Mutating a nanobody against a DUF721 protein

The target was a DUF721 domain-containing protein from Candidatus Amoebophilus, possibly just one domain of it. The site lay mostly on helices, where a hydrophobic patch was bordered by charged and polar side chains.

The target sequence: MYHREPTAINQLVKKLIEQSPHRHKLEEASIIDAWYRIMPTIVKRRTEQIYVRQNKVFVKLNSAPLRQELQNTKHQILKMLQPYVIDYTIVDILFTV

The starting nanobody: EVQLVESGGGLVQTGGSLRLSCTASGSISIFNLMGWYRQVPGTQYELVAGIISPDDIDYEDSVKGRFTISRDNAKNTLYLQMNSLKPEDTGMYYCAGFNLRTMRSSWGQGTQVTVSS

The two are predicted to dock like this:
């Protein structure tokens, strides 16, 4: 299982996102997709719920040890997610059980 | 940095057992998460079993009750006990360790498991 470098959103997808009246929802969906693309499989399987609200990512996990480890690493996770959005700042990520 | 090496693969008949070992060149305690993955050539990797802690283990549905993952930090070794093997279990098995603090992974080179009819 490799960390993938973020694939740049192709020019067509970028234009559609920038011109959409629902741009924020498209950017939020891209963040959720990025989570499932960059995380190890066991983290994905333990992800019970993920959503974006007010520029924050909320991740509910069904493993307290995993939540603690991800919480301790949240700044690296934010850095890895940011390239998957164009004009959207992810201000925080919160891990719950 | 920490290298992982799998062993214990081989050819076995349906219904047989194998024990895979994954030995680390350094301390496996740097890995917050470890697992066994398998692949048939030309397909995607499939998580077989993952271990977050001794009481927090995740098994692929098709191996539940037949496979057991365990981790011995003192011996720097991850194990997979594989019982009641089926031809569908045939594949290359990889040990992987993930350091969630750095978001970096280490993978072994793999060990072949072949289950004959």
């Amino acid at each position: 299982m490799y960390h993938r470098e973020p694939t740049a959103i192709n020019q067509l997808v970028k234009k559609l996102i920038e011109q959409s009246p629902h741009r924020h929802k498209l950017e939020e969906a891209s963040i959720i997709d990025a989570w499932y693309r960059i995380m190890p499989t066991i983290v994905k399987r333990r992800t019970e719920q993920i959503y974006v609200r007010q520029n924050k990512v909320f991740v509910k996990l069904n493993s307290a040890p995993l939540r603690q480890e991800l919480q301790n690493t949240k700044h690296q996770i934010l850095k890895m997610l940011q390239p998957y959005v164009i004009d959207y700042t992810i201000v925080d990520i919160l891990f719950t059980v | 940095e920490v290298q992982l090496v799998e062993s214990g693969g081989g050819l076995v008949q349906t219904g047989g057992s194998l024990r895979l070992s994954c030995t680390a060149s350094g301390s496996i305690s740097i890995f917050n998460l470890m697992g066994w993955y398998r692949q048939v050539p030309g397909t995607q990797y499939e998580l077989v079993a993952g271990i977050i802690s001794p009481d927090d283990i995740d098994y692929e549905d098709s191996v539940k009750g037949r496979f057991t993952i365990s981790r011995d930090n003192a011996k720097n070794t991850l194990y997979l006990q594989m019982n009641s093997l089926k031809p569908e279990d045939t594949g290359m098995y990889y040990c992987a360790g993930f350091n969630l603090r750095t978001m970096r992974s280490s993978w072994g080179q793999g060990t072949q498991v072949t289950v004959s009819s």

None of these nanobodies was made or assayed, so every structure and outcome is a prediction. Residues are numbered sequentially along each chain, without an antibody numbering scheme.

At the start, the binder's L33, L47, I52 and F98 covered the target's patch around P40, I42 and L66. In CDR2, D56 and D58 paired with the target's R46 and R45, while M103 in CDR3 rested on the target's M39 and M80. Each design was compared with the parent sequence, meaning the best one up to that point.

With F98H, computed binding went up. This CDR3 residue lay against the target's P40 both before and after, while the binder's L33 shifted from P40 to the target's L66. Histidine kept a flat ring against the proline, though the contacts don't show why the smaller, more polar ring was preferred. This became the parent sequence.

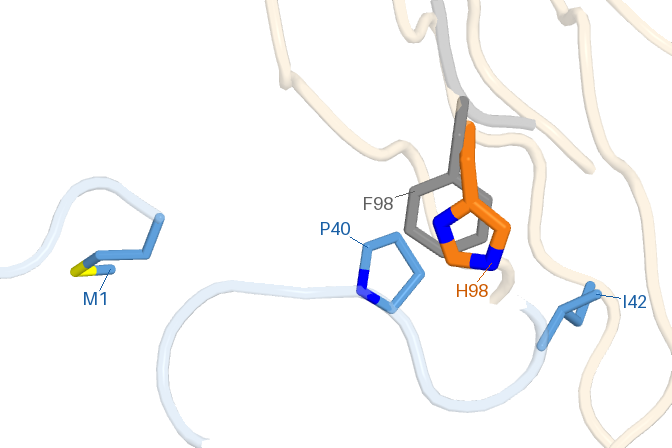
F98H is shown near the target's M1, P40 and I42, with the old side chain gray, the new one orange and target residues blue. Throughout, dashed lines are the polar contacts of just the one model drawn; the description keeps to bonds found in a majority of the models.

I52F/S53H/D56N/Y59K, all in CDR2, was expected to reduce affinity sharply. The nanobody shifted on the target. N56 lay against the target's P65, without the aspartate's salt bridge to R46 or hydrogen bond to S63, and the binder's D58 lost the target's R45. Losing both charge pairs plausibly mattered, though the four mutations can't be separated.

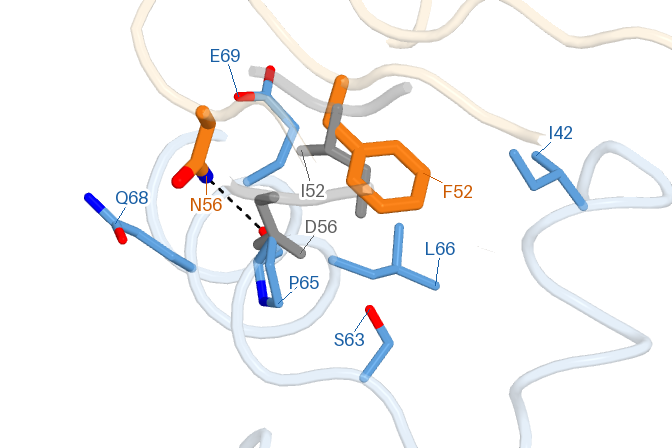
I52F and D56N are shown near the target's I42, S63, P65 and L66, with the old binder laid onto the new pose.

L33F/Y59K/L100K/T102V was much less likely to bind, by the model, which could not place it reliably. In the parent, L33 had touched the target's I42 and L66, and L100 the target's E69 and L70. A bulky ring may have crowded the first spot, or a charge may have suited the second poorly.

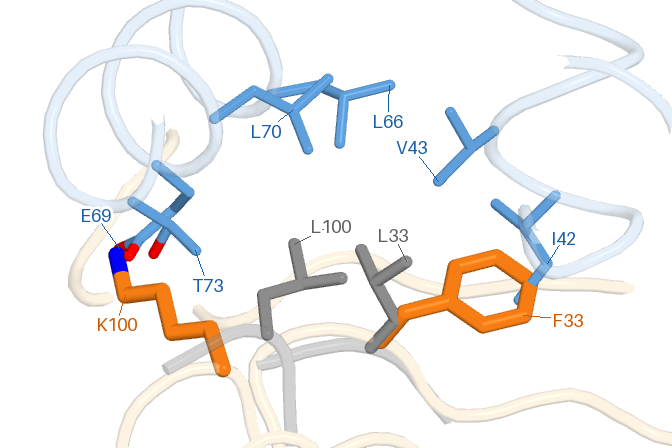
L33F and L100K are laid onto the parent's pose near the target's I42, L66, E69 and L70.

Computed binding also fell steeply for I52P/S53E/D58R/R101G, and its position on the target was uncertain. Arginine at 58 put a positive charge where aspartate had paired with the target's R45, inviting repulsion. Proline replaced an isoleucine that had lain against the target's I42 and R46, and may also have distorted CDR2.

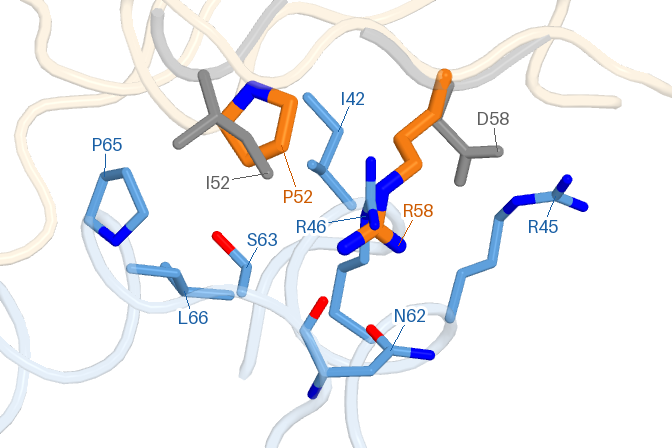
I52P and D58R are laid onto the parent's pose near the target's I42, R45, R46 and P65.

D56Y alone was computed to be strongly unfavorable. The aspartate had held the target's R46 by a salt bridge and S63 by a hydrogen bond, and with tyrosine no dependable complex emerged. This single mutation suggested that the spot needed a small, negatively charged side chain.

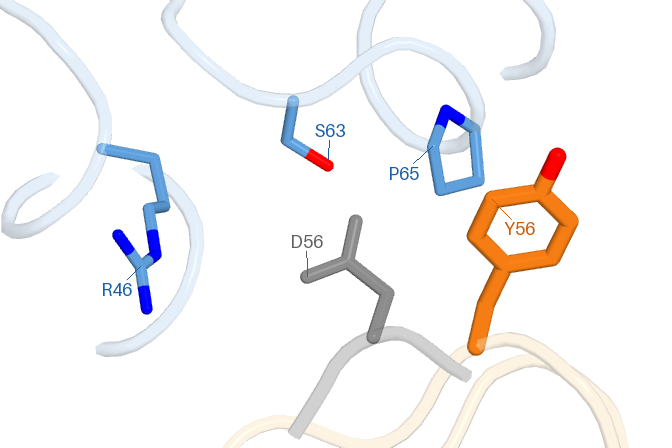
D56Y is shown beside the target's R46, S63 and P65.

G50N/D56P/Y59E/R101P was expected to reduce affinity greatly, and it found no clear binding mode. The residues at 50, 59 and 101 had only grazed the target. Removing D56 again could have been enough, although two new prolines might also have strained the loops.

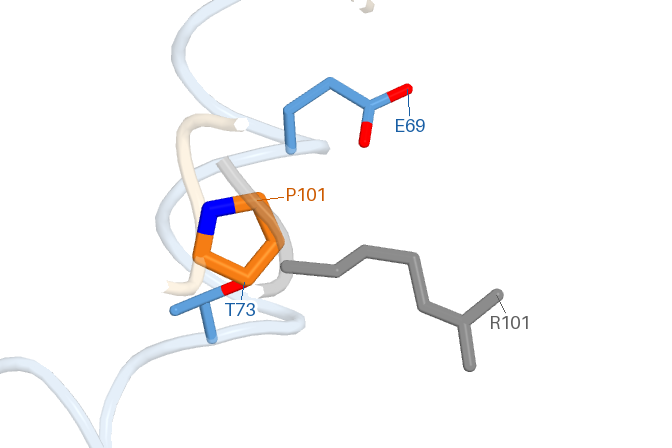
R101P is laid onto the parent's pose near the target's E69 and T73.

For G50R/R104H, the model made binding far less likely and gave no trustworthy placement. R104 had made no lasting contact, whereas G50 sat just beside the target's I42. The likelier culprit was the long, charged arginine, forced into a space that had held no side chain.

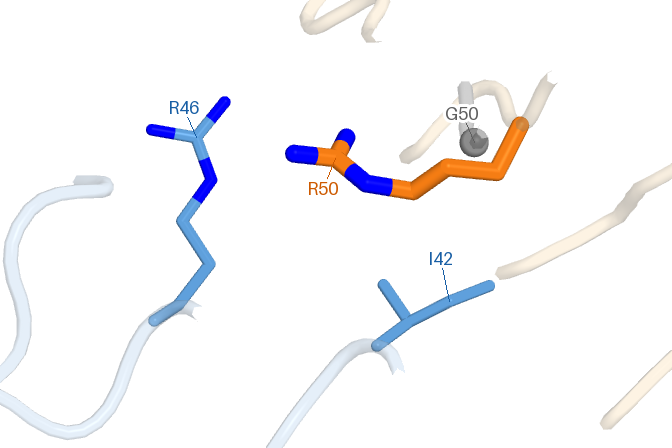
G50R is shown near the target's I42 and R46.

R101H/T102W left computed binding about the same. Old and new side chains alike only brushed the target around T73 and Q76. These CDR3 positions seemed to lie at the rim, where even tryptophan found little to cover. The parent sequence was retained.

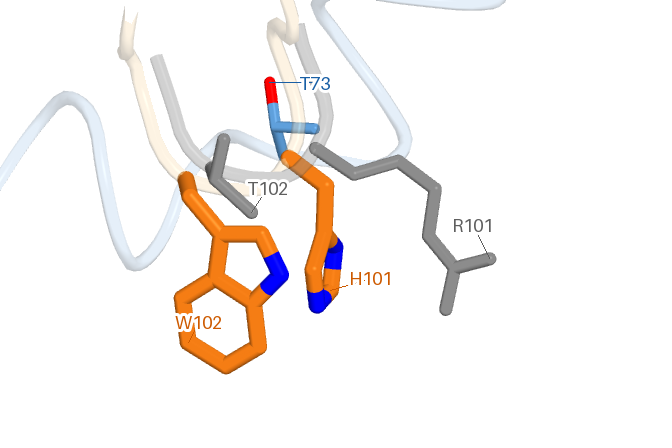
R101H and T102W are shown near the target's T73.

L33I/L100F was expected to enhance affinity. L100 had touched the target's E69 and L70, with a backbone hydrogen bond to T73, whereas F100 spread across V43, L66, E69, L70 and T73. In CDR1, I33 kept the target's I42 and traded L66 for P40. The ring probably filled the hydrophobic surface between the helices more completely, but neither mutation was tried alone. Both entered the parent sequence.

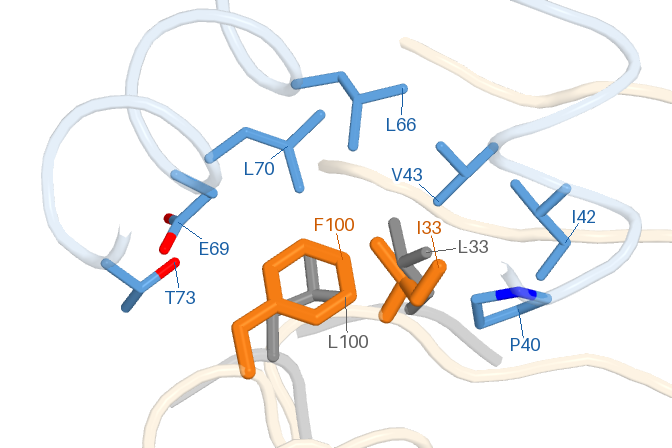
L100F and L33I are shown among the target's P40, I42, V43, L66, L70 and T73.

S53N/I57Y sent computed binding far down. S53 had fitted against the target's P65, which asparagine hardly reached, and the binder's I33 lost the target's P40. Position 57 kept its backbone hydrogen bond to the target's R46. Such modest changes don't fully explain so large a drop.

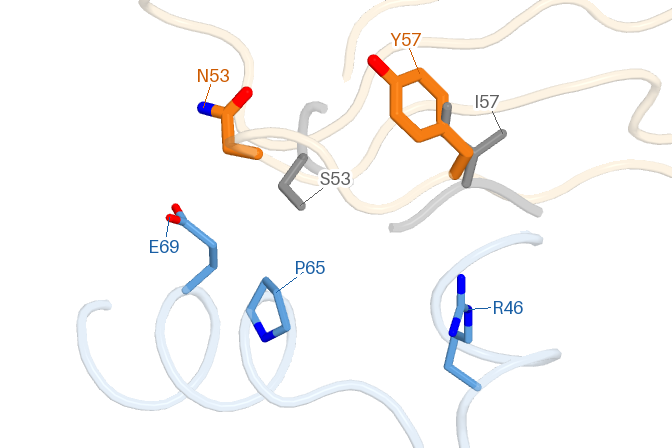
S53N and I57Y are shown near the target's R46, P65 and E69.

R104K was computed to be essentially neutral. Neither side chain engaged the target consistently, and the positive charge was conserved. The mutation was not adopted here.

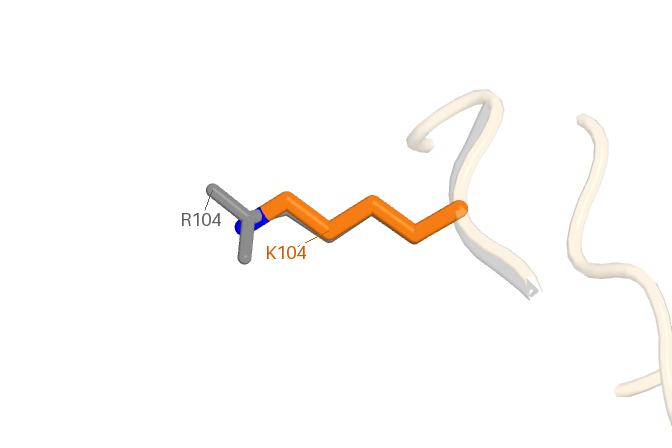
R104K is shown with no target residue close enough to draw.

D58Y/R101E was markedly less likely to bind, by the model. Tyrosine lay against the target's R45 and hydrogen-bonded to it, but could not form the aspartate's salt bridge. E101 settled against the target's T73. Both mutations may have worsened the charge match, by removing an acid near the target's arginines and adding one near its E69.

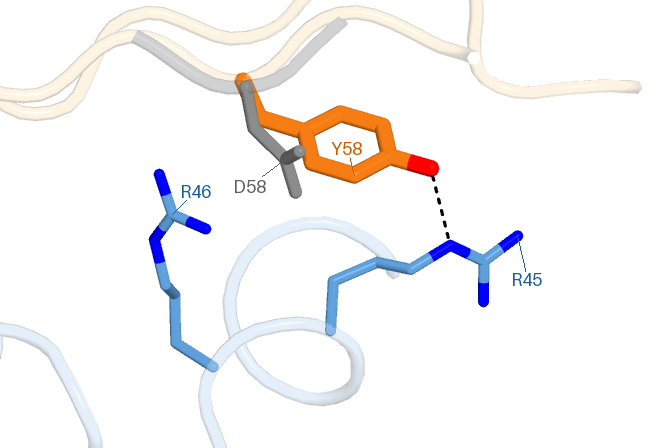
D58Y is shown beside the target's R45 and R46.

D56W/M103T was computed to be highly unfavorable, leaving the docking unresolved. Tryptophan removed the acid that had paired with the target's R46, and threonine shortened a side chain that had reached the target's M39, Q76 and M80. The result fitted the earlier losses at 56, so it said little about 103 itself.

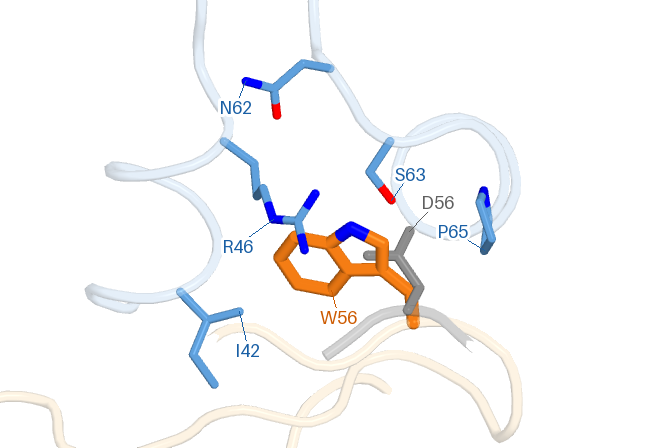
D56W is laid onto the parent's pose near the target's R46, S63 and P65.

With I52Y/Y59S, computed binding dropped heavily, and no convincing complex formed. I52 had nestled among the target's I42, R46, P65 and L66, while Y59 had only skimmed R45. Phenylalanine, proline and now tyrosine at 52 had each appeared in a much poorer design, suggesting a space suited to isoleucine, though other mutations always came along.

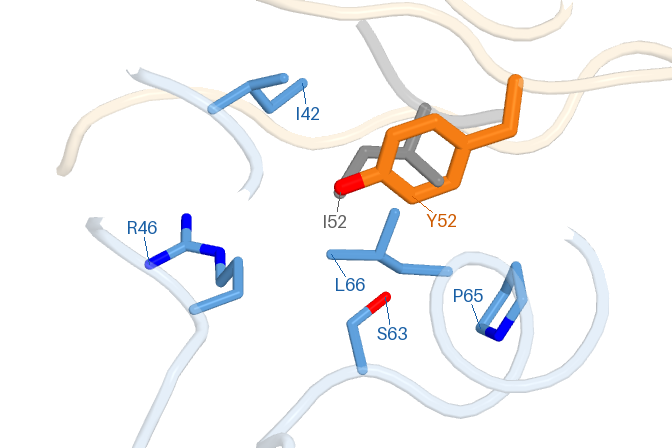
I52Y is shown among the target's I42, R46, P65 and L66.

N32F/I57K/Y59L/R104K was more likely to bind, by the model. In CDR1, F32 replaced a hydrogen bond to the target's E69 with packing against P65 and E69. K57 kept the backbone hydrogen bond to the target's R46, L59 stayed marginal, and K104 remained out of contact. The gain came even though the binder's D58 lost its salt bridge to the target's R45. No single mutation could be credited, and all four joined the parent sequence.

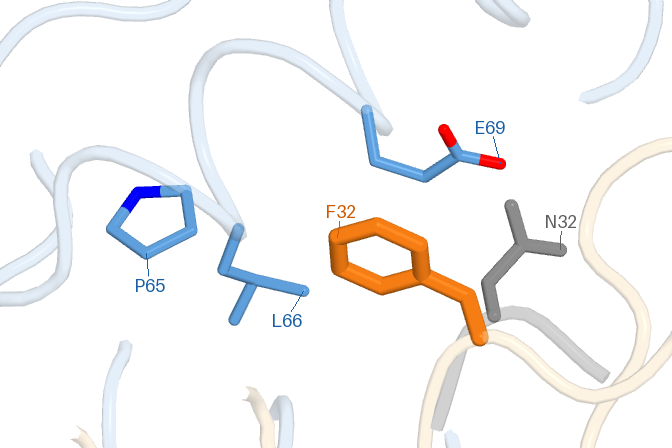
N32F is shown beside the target's P65, L66 and E69.

S105I was expected to reduce affinity substantially. The serine had just reached the target's P40, and isoleucine made no stable contact. Elsewhere, the binder's I33, L47 and I52 lost the target's P40, I42 and R46, respectively, although D58 regained R45. The bulkier residue at the base of CDR3 may have disturbed how the whole face sat.

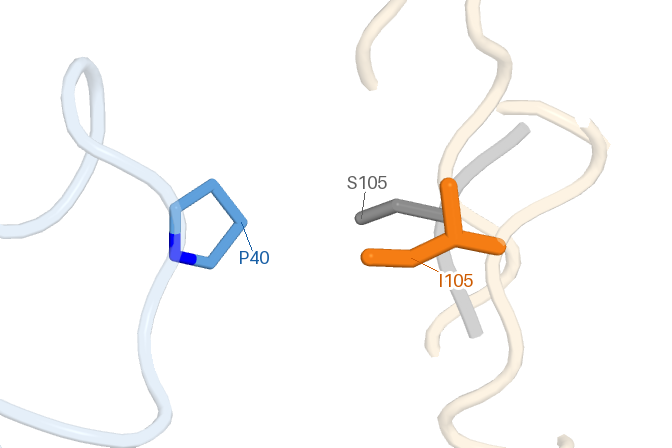
S105I is shown near the target's P40.

F32A made little difference to computed binding. Alanine still touched the target's E69, and the binder's S53 took up contact with the target's P65. The ring therefore seemed dispensable, which cautioned against crediting it with the earlier gain. The parent sequence kept F32.

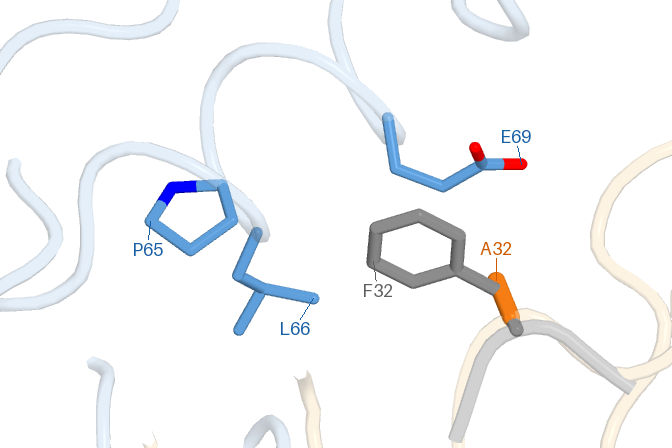
F32A is shown beside the target's P65, L66 and E69.

L59V was likewise computed to be roughly neutral. Leucine's faint contact with the target's R45 disappeared, and the binder's L47 met that arginine instead. Position 59 appeared to contribute little directly, and leucine stayed.

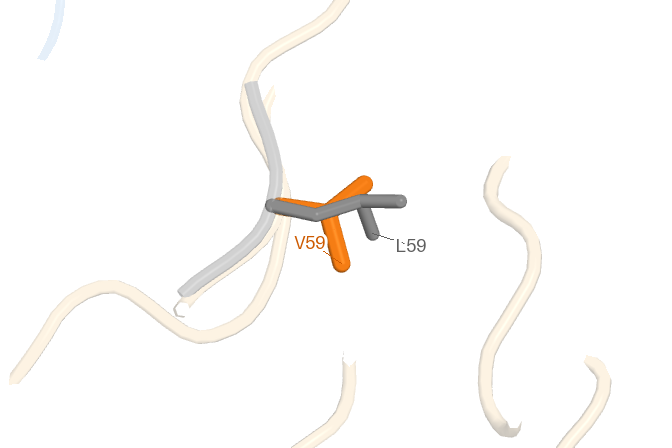
L59V is shown with no target residue close enough to draw.

F32H/M103K brought a large fall in computed binding. H32 hydrogen-bonded to the target's E69, while the binder's F100 lost contact with it. K103 kept the target's Q76 and M80 but lost M39 and I77. Since position 32 had tolerated alanine, the likelier cause was a charge in the hydrophobic spot that methionine had filled.

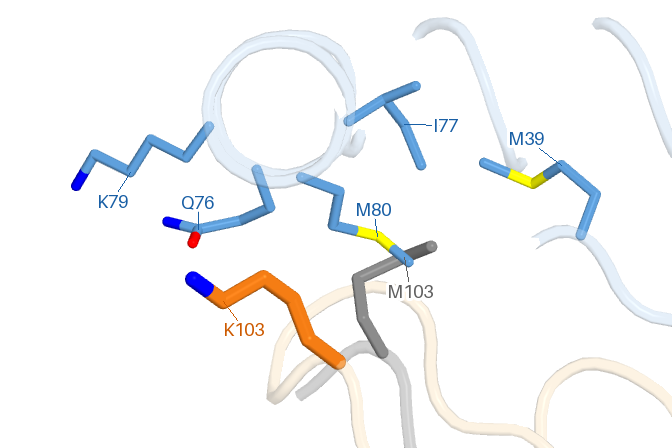
M103K is shown among the target's M39, Q76, I77 and M80.

The best design overall was thus N32F/L33I/I57K/Y59L/F98H/L100F/R104K. It had a confidently modelled interface and was predicted to bind far better than the starting nanobody.

Its sequence: EVQLVESGGGLVQTGGSLRLSCTASGSISIFFIMGWYRQVPGTQYELVAGIISPDDKDLEDSVKGRFTISRDNAKNTLYLQMNSLKPEDTGMYYCAGHNFRTMKSSWGQGTQVTVSS

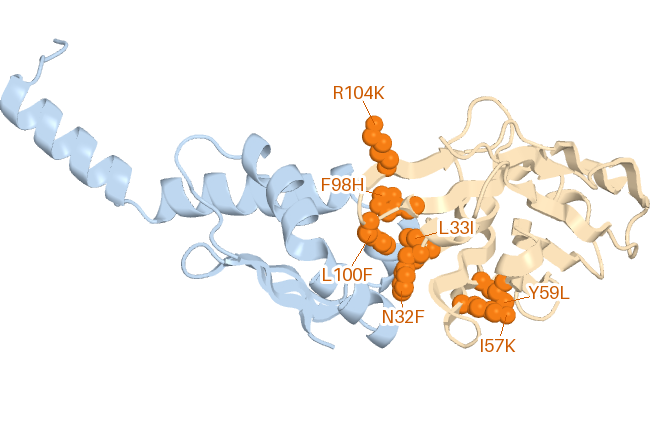
The final complex is shown with the target pale blue, the binder pale orange and the mutated side chains as orange spheres.

For this target, the predictions favored a close hydrophobic fit with an acidic edge. The binder's I33, L47 and I52 covered the target's I42 and its neighbors, H98 lay on P40, F100 spanned the surface around V43, L66 and L70, and M103 met M39, I77 and M80. The best-supported polar requirement was the binder's D56, facing the target's R46 and S63. An acid at 58 also seemed preferred, pairing with R46 in the final design, while position 57 bonded through its backbone.

Binder positions 32, 59, 101, 102 and 104 tolerated some substitutions. The predictions argued most directly against replacing D56 or putting a bulky branched residue at 105. From combined mutations, they also cautioned against enlarging G50, placing rings at 52, and putting positive charge at 58, 100 or 103.